Q: The target is a MoaD/ThiS family protein from a Deltaproteobacteria bacterium: MTVKAVLSALQFRKVLPHTERTLEISLPDNSTVKYVVQKLSEKVGIDIEELLKSKKVVIILKNRVLQYEEEADHKLSEGESLIFINPLIGG

The starting binder is this nanobody: QVQLQESGGGLVQPGGSLRLSCAASGFTIGDYYMRWYRQAPGEEREFVAFITKRSGITNYADSVKGRFTISRDNGKNTLYLQMNSLKPEDTAVYFCVAVLPGLDLSWGQGTQVTVSS

This is the structural model for those sequences.
């Protein structure tokens, strides 16, 4: 299966050139969000899971914020896009 | 306090080899992603290689792939860059970089590598 990742959070800009912030990755069928995050991290050399667990970055999937701590085992579908952005500051 | 100290740079003839070392203190090197960058005079800093935390998966810029090897020794808390088949184009200051939480980069002071006949 193939998924798209868009690394839009500000943290990625200081390490990755523009050409490395939109990626397509080939994965086994039934890959989880956690597995995708691991493979992205290995591809770009950045600990993306740390950013998610520390809540400095969030994933948008199907126009909603994915709750990574609860949804890491969520299985992805062919052609889905994960958008990594800075969270909105509440208040 | 996080500190990185590079060493092992020097003058070498084309086709030669050097091994750079990066001694780390204030953190455990195997717990973080580590990277090498280089900067030639008048150029921007260029990515060279990275190694992932714990599992040690590596990757390289195309210009050095097959010639350079990134590694670490957790017992010595030290990152290495083995540089073989050196070319004049490899002449640069080489920097060790730790990828700390929040994607906060900690840079070493750099070590000069000069490849000249």
């Amino acid at each position: 299966m193939t998924v798209k990742a868009v690394l839009s959070a500000l943290q990625f800009r200081k390490v990755l050139p523009h050409t490395e912030r939109t990626l397509e990755i080939s994965l086994p069928d039934n890959s989880t969000v956690k597995y995708v995050v691991q493979k992205l991290s290995e591809k770009v050399g950045i600990d993306i899971e740390e950013l998610l667990k520390s809540k400095k970055v969030v994933i948008i999937l199907k126009n909603r914020v994915l709750q990574y701590e609860e949804e890491a085992d969520h299985k992805l579908s062919e052609g889905e896009s994960l958008i990594f952005i800075n969270p909105l500051i509440g208040g | 306090q996080v500190q990185l100290q590079e060493s092992g740079g020097g003058l070498v003839q084309p086709g030669g080899s050097l091994r750079l070392s990066c001694a780390a203190s204030g953190f455990t090197i195997g717990d973080y992603y580590m990277r090498w960058y280089r900067q030639a005079p008048g150029e921007e800093r260029e990515f060279v290689a990275f190694i992932t935390k714990r599992s040690g998966i590596t990757n390289y810029a195309d210009s050095v792939k097959g010639r350079f090897t990134i590694s670490r020794d957790n017992g010595k808390n030290t990152l290495y860059l083995q540089m073989n088949s050196l070319k004049p184009e490899d002449t640069a200051v080489y920097f060790c970089v730790a990828v700390l939480p929040g994607l906060d980069l900690s840079w070493g002071q750099g070590t000069q590598v000069t490849v000249s006949s």

Where does it sit?

A: Numbering sequentially along each chain, it covers the target's helical residues Gln11, Phe12, Lys14, Val15, Ser41 to Val44, Glu50 and Leu51, and the loop from Gly45 to Asp47. All structures and outcomes here are computed predictions, untested by experiment.

Q: What does the binder swap I57D do in CDR2?

A: It ranks far lower. Ile57 rests against target Glu42, whereas the aspartate design has no reliable pose, possibly because the two acids repel. The start remains the incumbent, the best design so far.

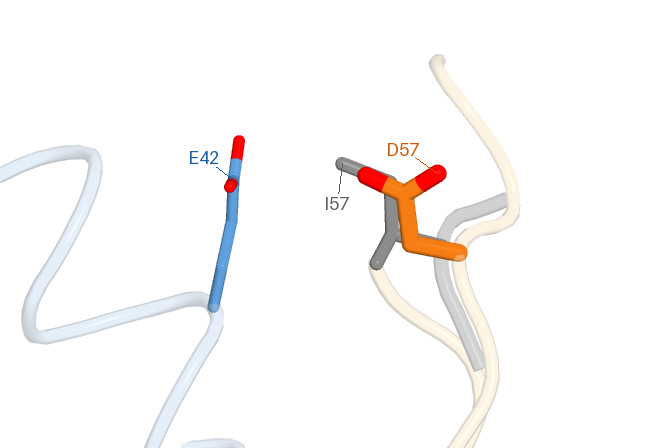
I57D beside target Glu42, with the old side chain gray, the new one orange and target residues blue. These views use one predicted model apiece and draw its polar contacts as dashes; a bond that most other predictions lack is treated as absent in the text.

Q: And Y33P in CDR1 with G102D in CDR3?

A: The pair comes out far behind in the prediction. Tyr33 lies against target Ser41, Gly45, Ile46 and Asp47, and Gly102 makes a backbone hydrogen bond to target Glu50. The variant cannot be placed confidently, and neither swap can be blamed alone.

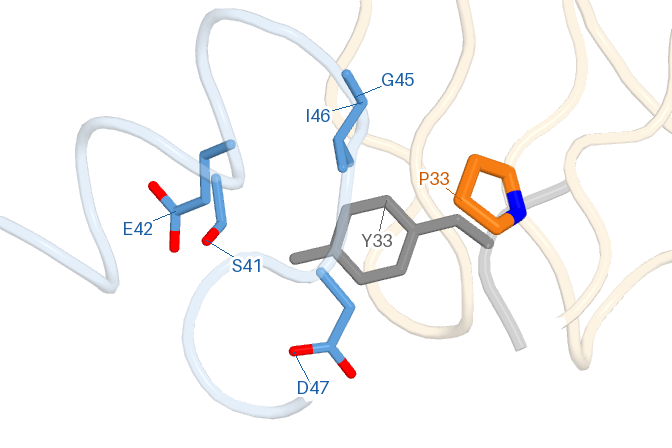
Y33P with target Ser41, Glu42 and Gly45 to Asp47.

Q: What about Y32H and Y33F, both in CDR1?

A: This design ranks higher and becomes the incumbent. Phe33 keeps tyrosine's contacts without the hydroxyl, while position 32 has no steady contact before or after. The contacts do not explain the gain or say which swap supplies it.

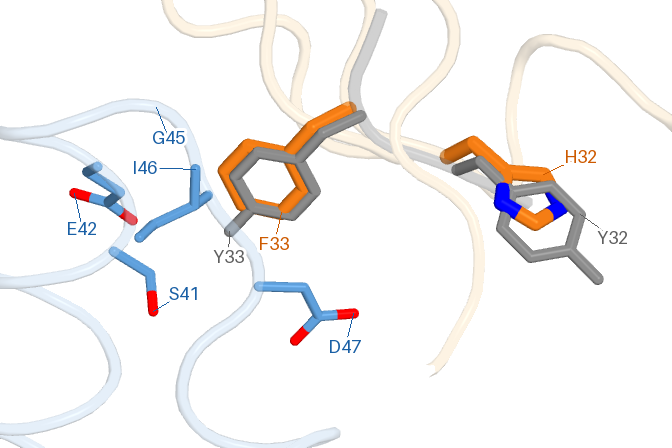
Y33F and Y32H, with target Ser41, Glu42 and Gly45 to Asp47.

Q: How does F50Y with P101L fare?

A: It is far inferior by the score. Phe50 in CDR2 covers target Glu42 to Gly45, and Pro101 in CDR3 grazes target Glu50. No dependable pose emerges after the swaps, so their separate effects are unknown.

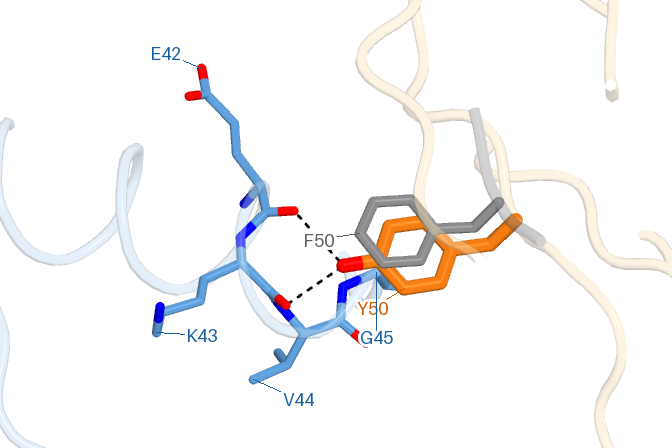
F50Y beside target Glu42, Lys43, Val44 and Gly45.

Q: What comes of T52V in CDR2?

A: The modelled interaction gets stronger, and Val52 is carried forward. Both residues lean on target Glu42. Valine trades a hydroxyl for a methyl, which may better suit the carbon stretch of that glutamate.

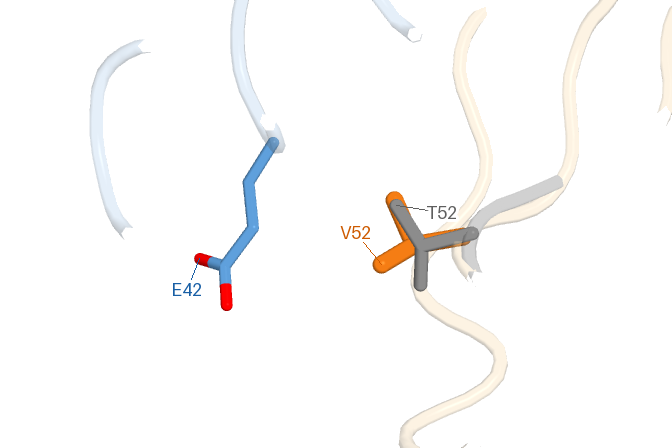
T52V next to target Glu42.

Q: And L103G in CDR3?

A: That ranks much lower. Leu103 nestles among target Gln11, Phe12, Val15, Ile46 and Leu51, while glycine only brushes Gln11 and Leu51. Removing the side chain probably leaves this largely hydrophobic patch unfilled.

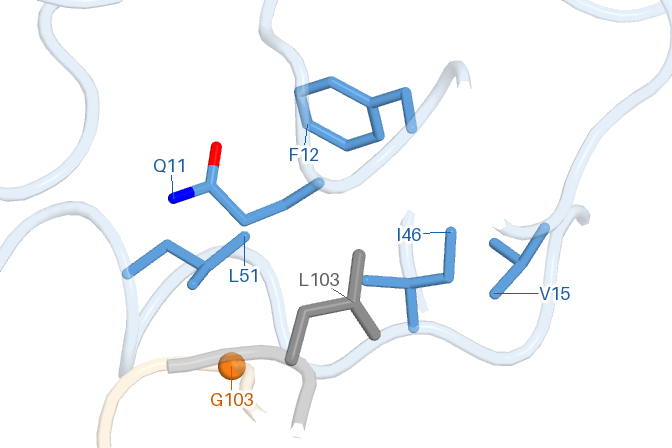
L103G among target Gln11, Phe12, Val15, Ile46 and Leu51.

Q: What if V52T comes with I57T?

A: The design falls far behind in the prediction, although both threonines still touch target Glu42. V52T undoes the earlier gain, and I57T may add to the cost, as would be expected if this spot prefers nonpolar neighbours.

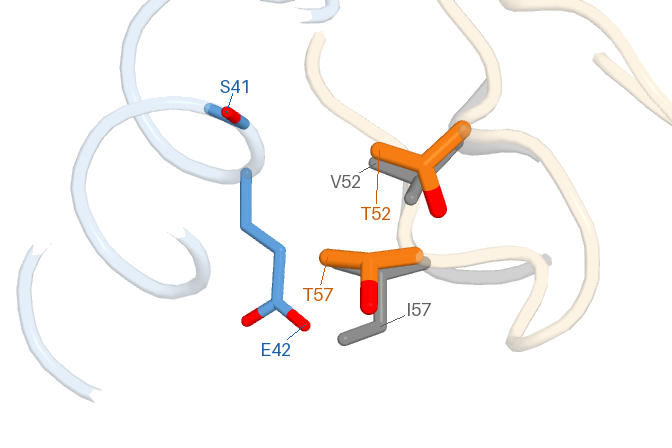
V52T and I57T near target Ser41 and Glu42.

Q: How about V52Y?

A: By the score it is greatly inferior. Valine's contact with target Glu42 gives way to an uncertain pose. Tyrosine may be too bulky for a space that accepts valine or threonine.

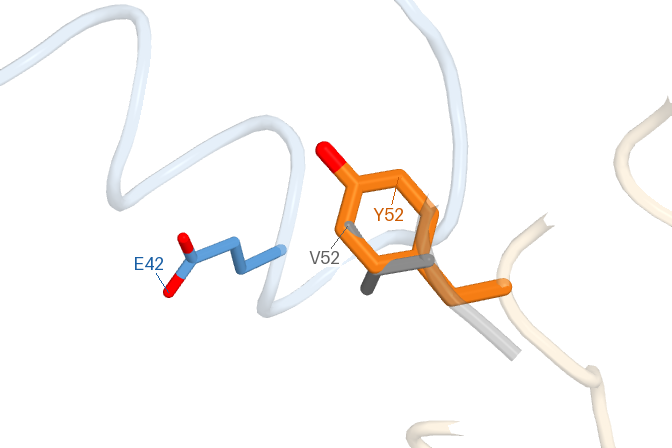
V52Y alongside target Glu42.

Q: What does V99T do in CDR3?

A: It makes the modelled interaction much weaker. Val99 skims target Gly45 and Asp47; Thr99 has no steady contact, and binder Leu103 loses target Val15. A polar group here may unsettle the CDR3 loop.

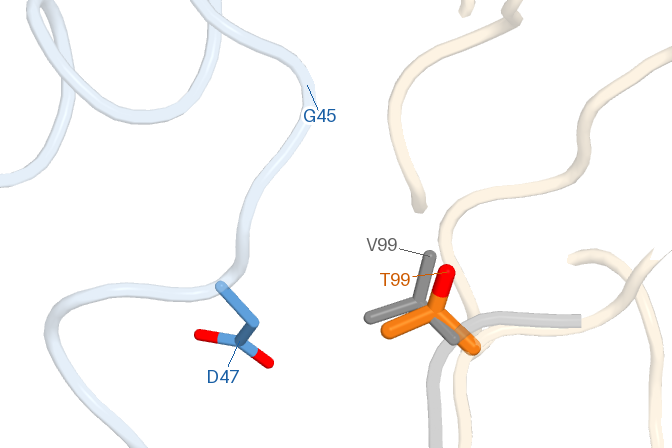
V99T with target Gly45 and Asp47.

Q: And R35I in CDR1 together with G102E?

A: They rank far lower, with no trustworthy placement. In the incumbent, Arg35 hydrogen-bonds to the backbone of target Val44 and Gly45, and Gly102 to target Glu50. Isoleucine's side chain cannot donate such bonds, and glutamate could repel Glu50, so either might be responsible.

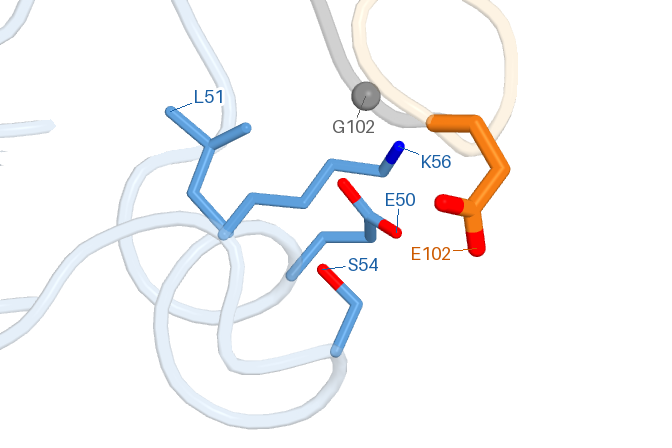
G102E laid onto the earlier design's pose, with target Glu50, Leu51, Ser54 and Lys56.

Q: Where does F33E land?

A: Far behind in the prediction. The ring that lies across target Ser41 and Gly45 to Asp47 is gone, and the pose becomes unreliable. Glutamate offers no flat face and may be repelled by Asp47.

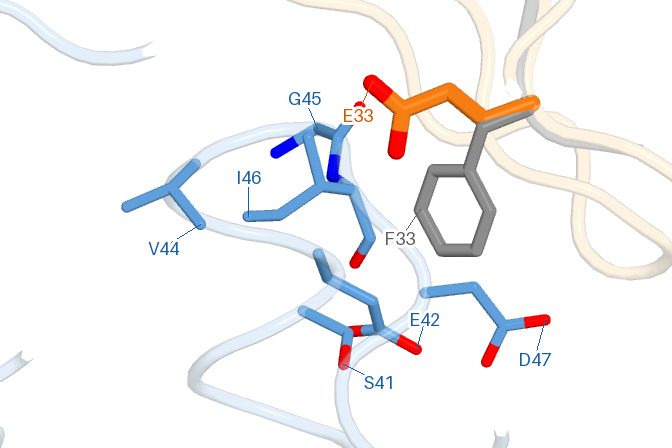
F33E overlaid on the earlier design's pose, with target Ser41, Glu42 and Val44 to Asp47.

Q: What about R35T alone?

A: It ranks much lower and lacks a dependable pose. Threonine is probably too short to reach the backbone of target Val44 and Gly45, where arginine donates hydrogen bonds.

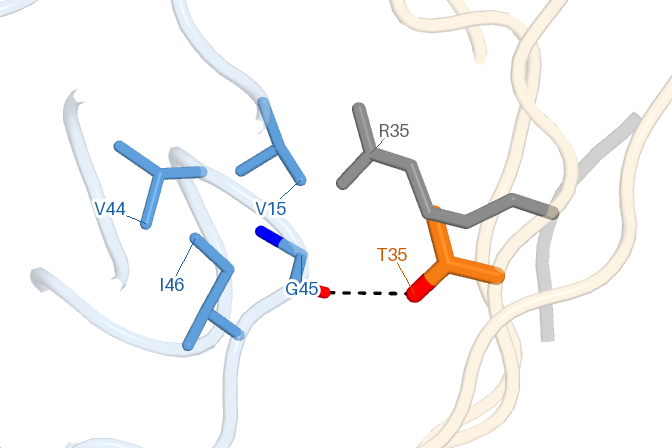
R35T with target Val15, Val44, Gly45 and Ile46.

Q: How do V99I and G102I do together?

A: The modelled interaction gets weaker. Ile99 now meets target Ile46, and Ile102 keeps the backbone bond to target Glu50 while touching Lys56. Target Val15 gains contact with binder Arg35 but loses it with Leu103, a shift that may outweigh the added packing.

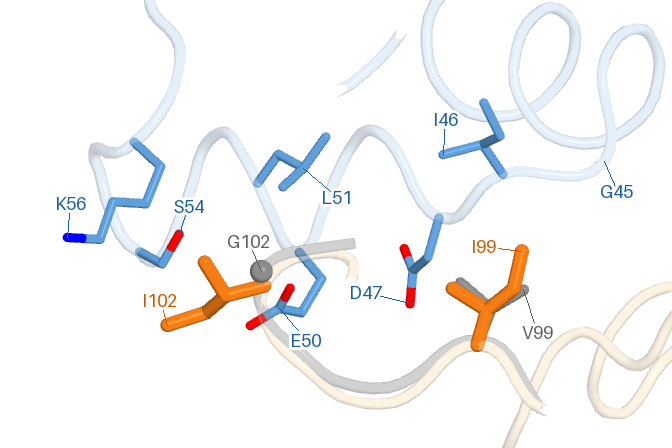
G102I and V99I, with target residues including Ile46, Glu50 and Lys56.

Q: And F33Y with R35T?

A: This design is far inferior by the score. Its pose is too uncertain to show whether ring packing or bonds to the target backbone survive. R35T alone already costs heavily, so the returning tyrosine need not be the cause.

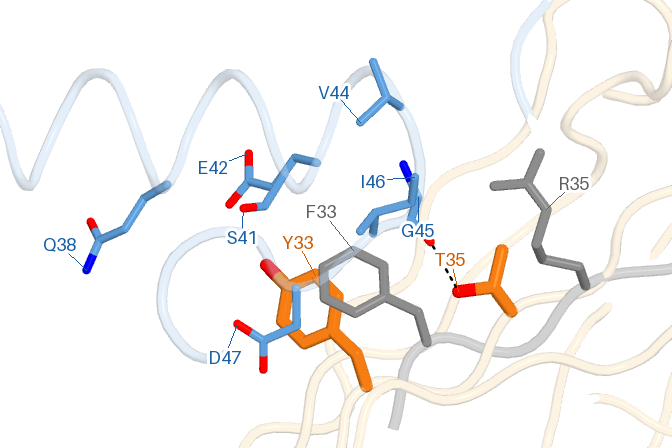
F33Y and R35T, with target Gln38, Ser41, Glu42 and Val44 to Asp47.

Q: What happens with G30I in CDR1 plus V99I?

A: It comes out ahead in the prediction, and both swaps join the incumbent. Position 30 has no steady target contact either way. Ile99 replaces valine's glancing contacts with packing against target Ile46, and binder Arg35 gains target Val15, this time without Leu103 losing it. Fuller packing may help, but neither swap is tested alone.

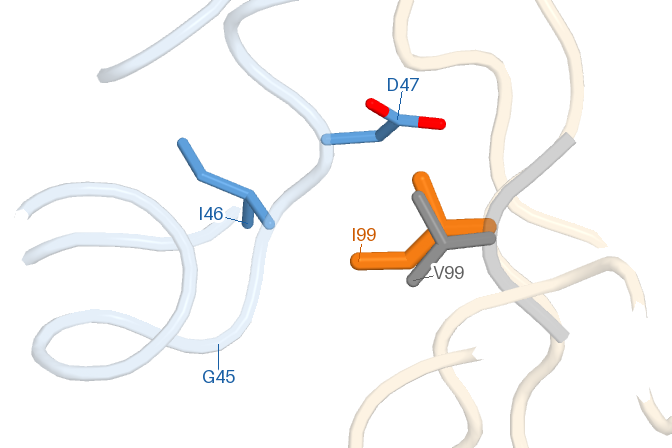
V99I beside target Gly45, Ile46 and Asp47.

Q: How does P101S with L103G compare?

A: It ranks lower. Ser101, like proline, hardly reaches target Glu50. Gly103 gives up leucine's hydrophobic packing and its backbone bond to target Lys14, only grazing Gln11 and Leu51. A new hydrogen bond from binder Tyr37 to the backbone of target Val15 apparently does not compensate.

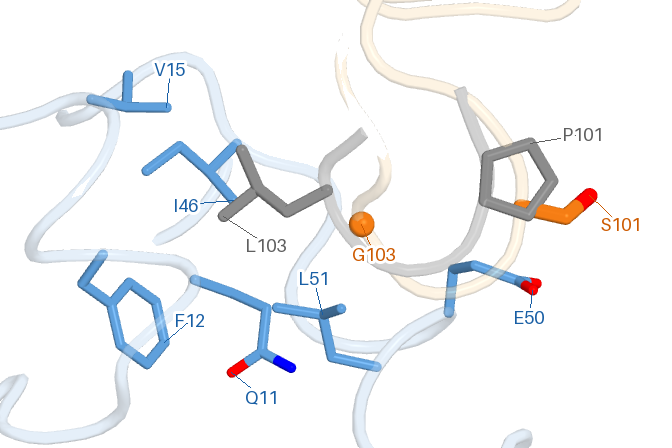
L103G and P101S, with target Gln11, Phe12, Val15, Ile46, Glu50 and Leu51.

Q: And S55N in CDR2 with P101S?

A: The ranking is about level, so the incumbent stays. Asn55 hydrogen-bonds to target Glu42, where serine has no steady contact, and Ser101 turns proline's light touch on target Glu50 into a hydrogen bond. These bonds may merely replace ones to water.

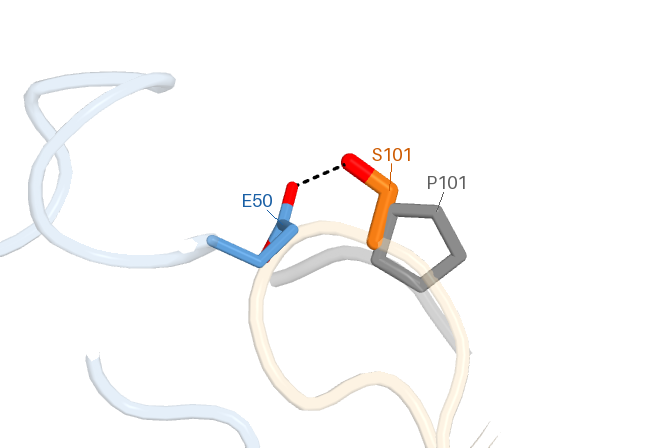
P101S next to target Glu50.

Q: Which design is best overall?

A: The one carrying G30I, Y32H, Y33F, T52V and V99I. It ranks far higher than the start, with a confidently predicted interface: QVQLQESGGGLVQPGGSLRLSCAASGFTIIDHFMRWYRQAPGEEREFVAFIVKRSGITNYADSVKGRFTISRDNGKNTLYLQMNSLKPEDTAVYFCVAILPGLDLSWGQGTQVTVSS

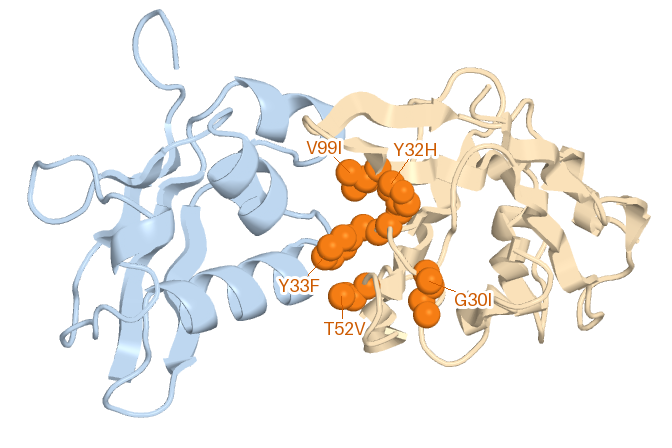
The final complex, with the target pale blue, the binder pale orange and side chains that differ from the start as orange spheres.

Q: What does this target want from a binder?

A: The predictions favor nonpolar packing around a few polar anchors. Binder position 103 wants a hydrophobic side chain such as leucine for the patch around target Phe12, Val15, Ile46 and Leu51. Position 35 wants arginine's long reach to the backbone of target Val44, and position 33 an aromatic ring over the Gly45 to Asp47 loop. Branched nonpolar residues suit the rest: Val52 and Ile57 against target Glu42, and valine or isoleucine at 99 beside that loop.

The best design also keeps Phe50, Leu105 against target Val15, the Lys53 salt bridge to target Asp47 and the Gly102 backbone bond to target Glu50, though none is tested in isolation.

The predictions disfavor acids at binder positions 33 and 57, a bulky ring at 52, threonine at 99, and shortening Arg35 or Leu103. Extra hydrogen bonds to the target's glutamates bring no clear predicted gain.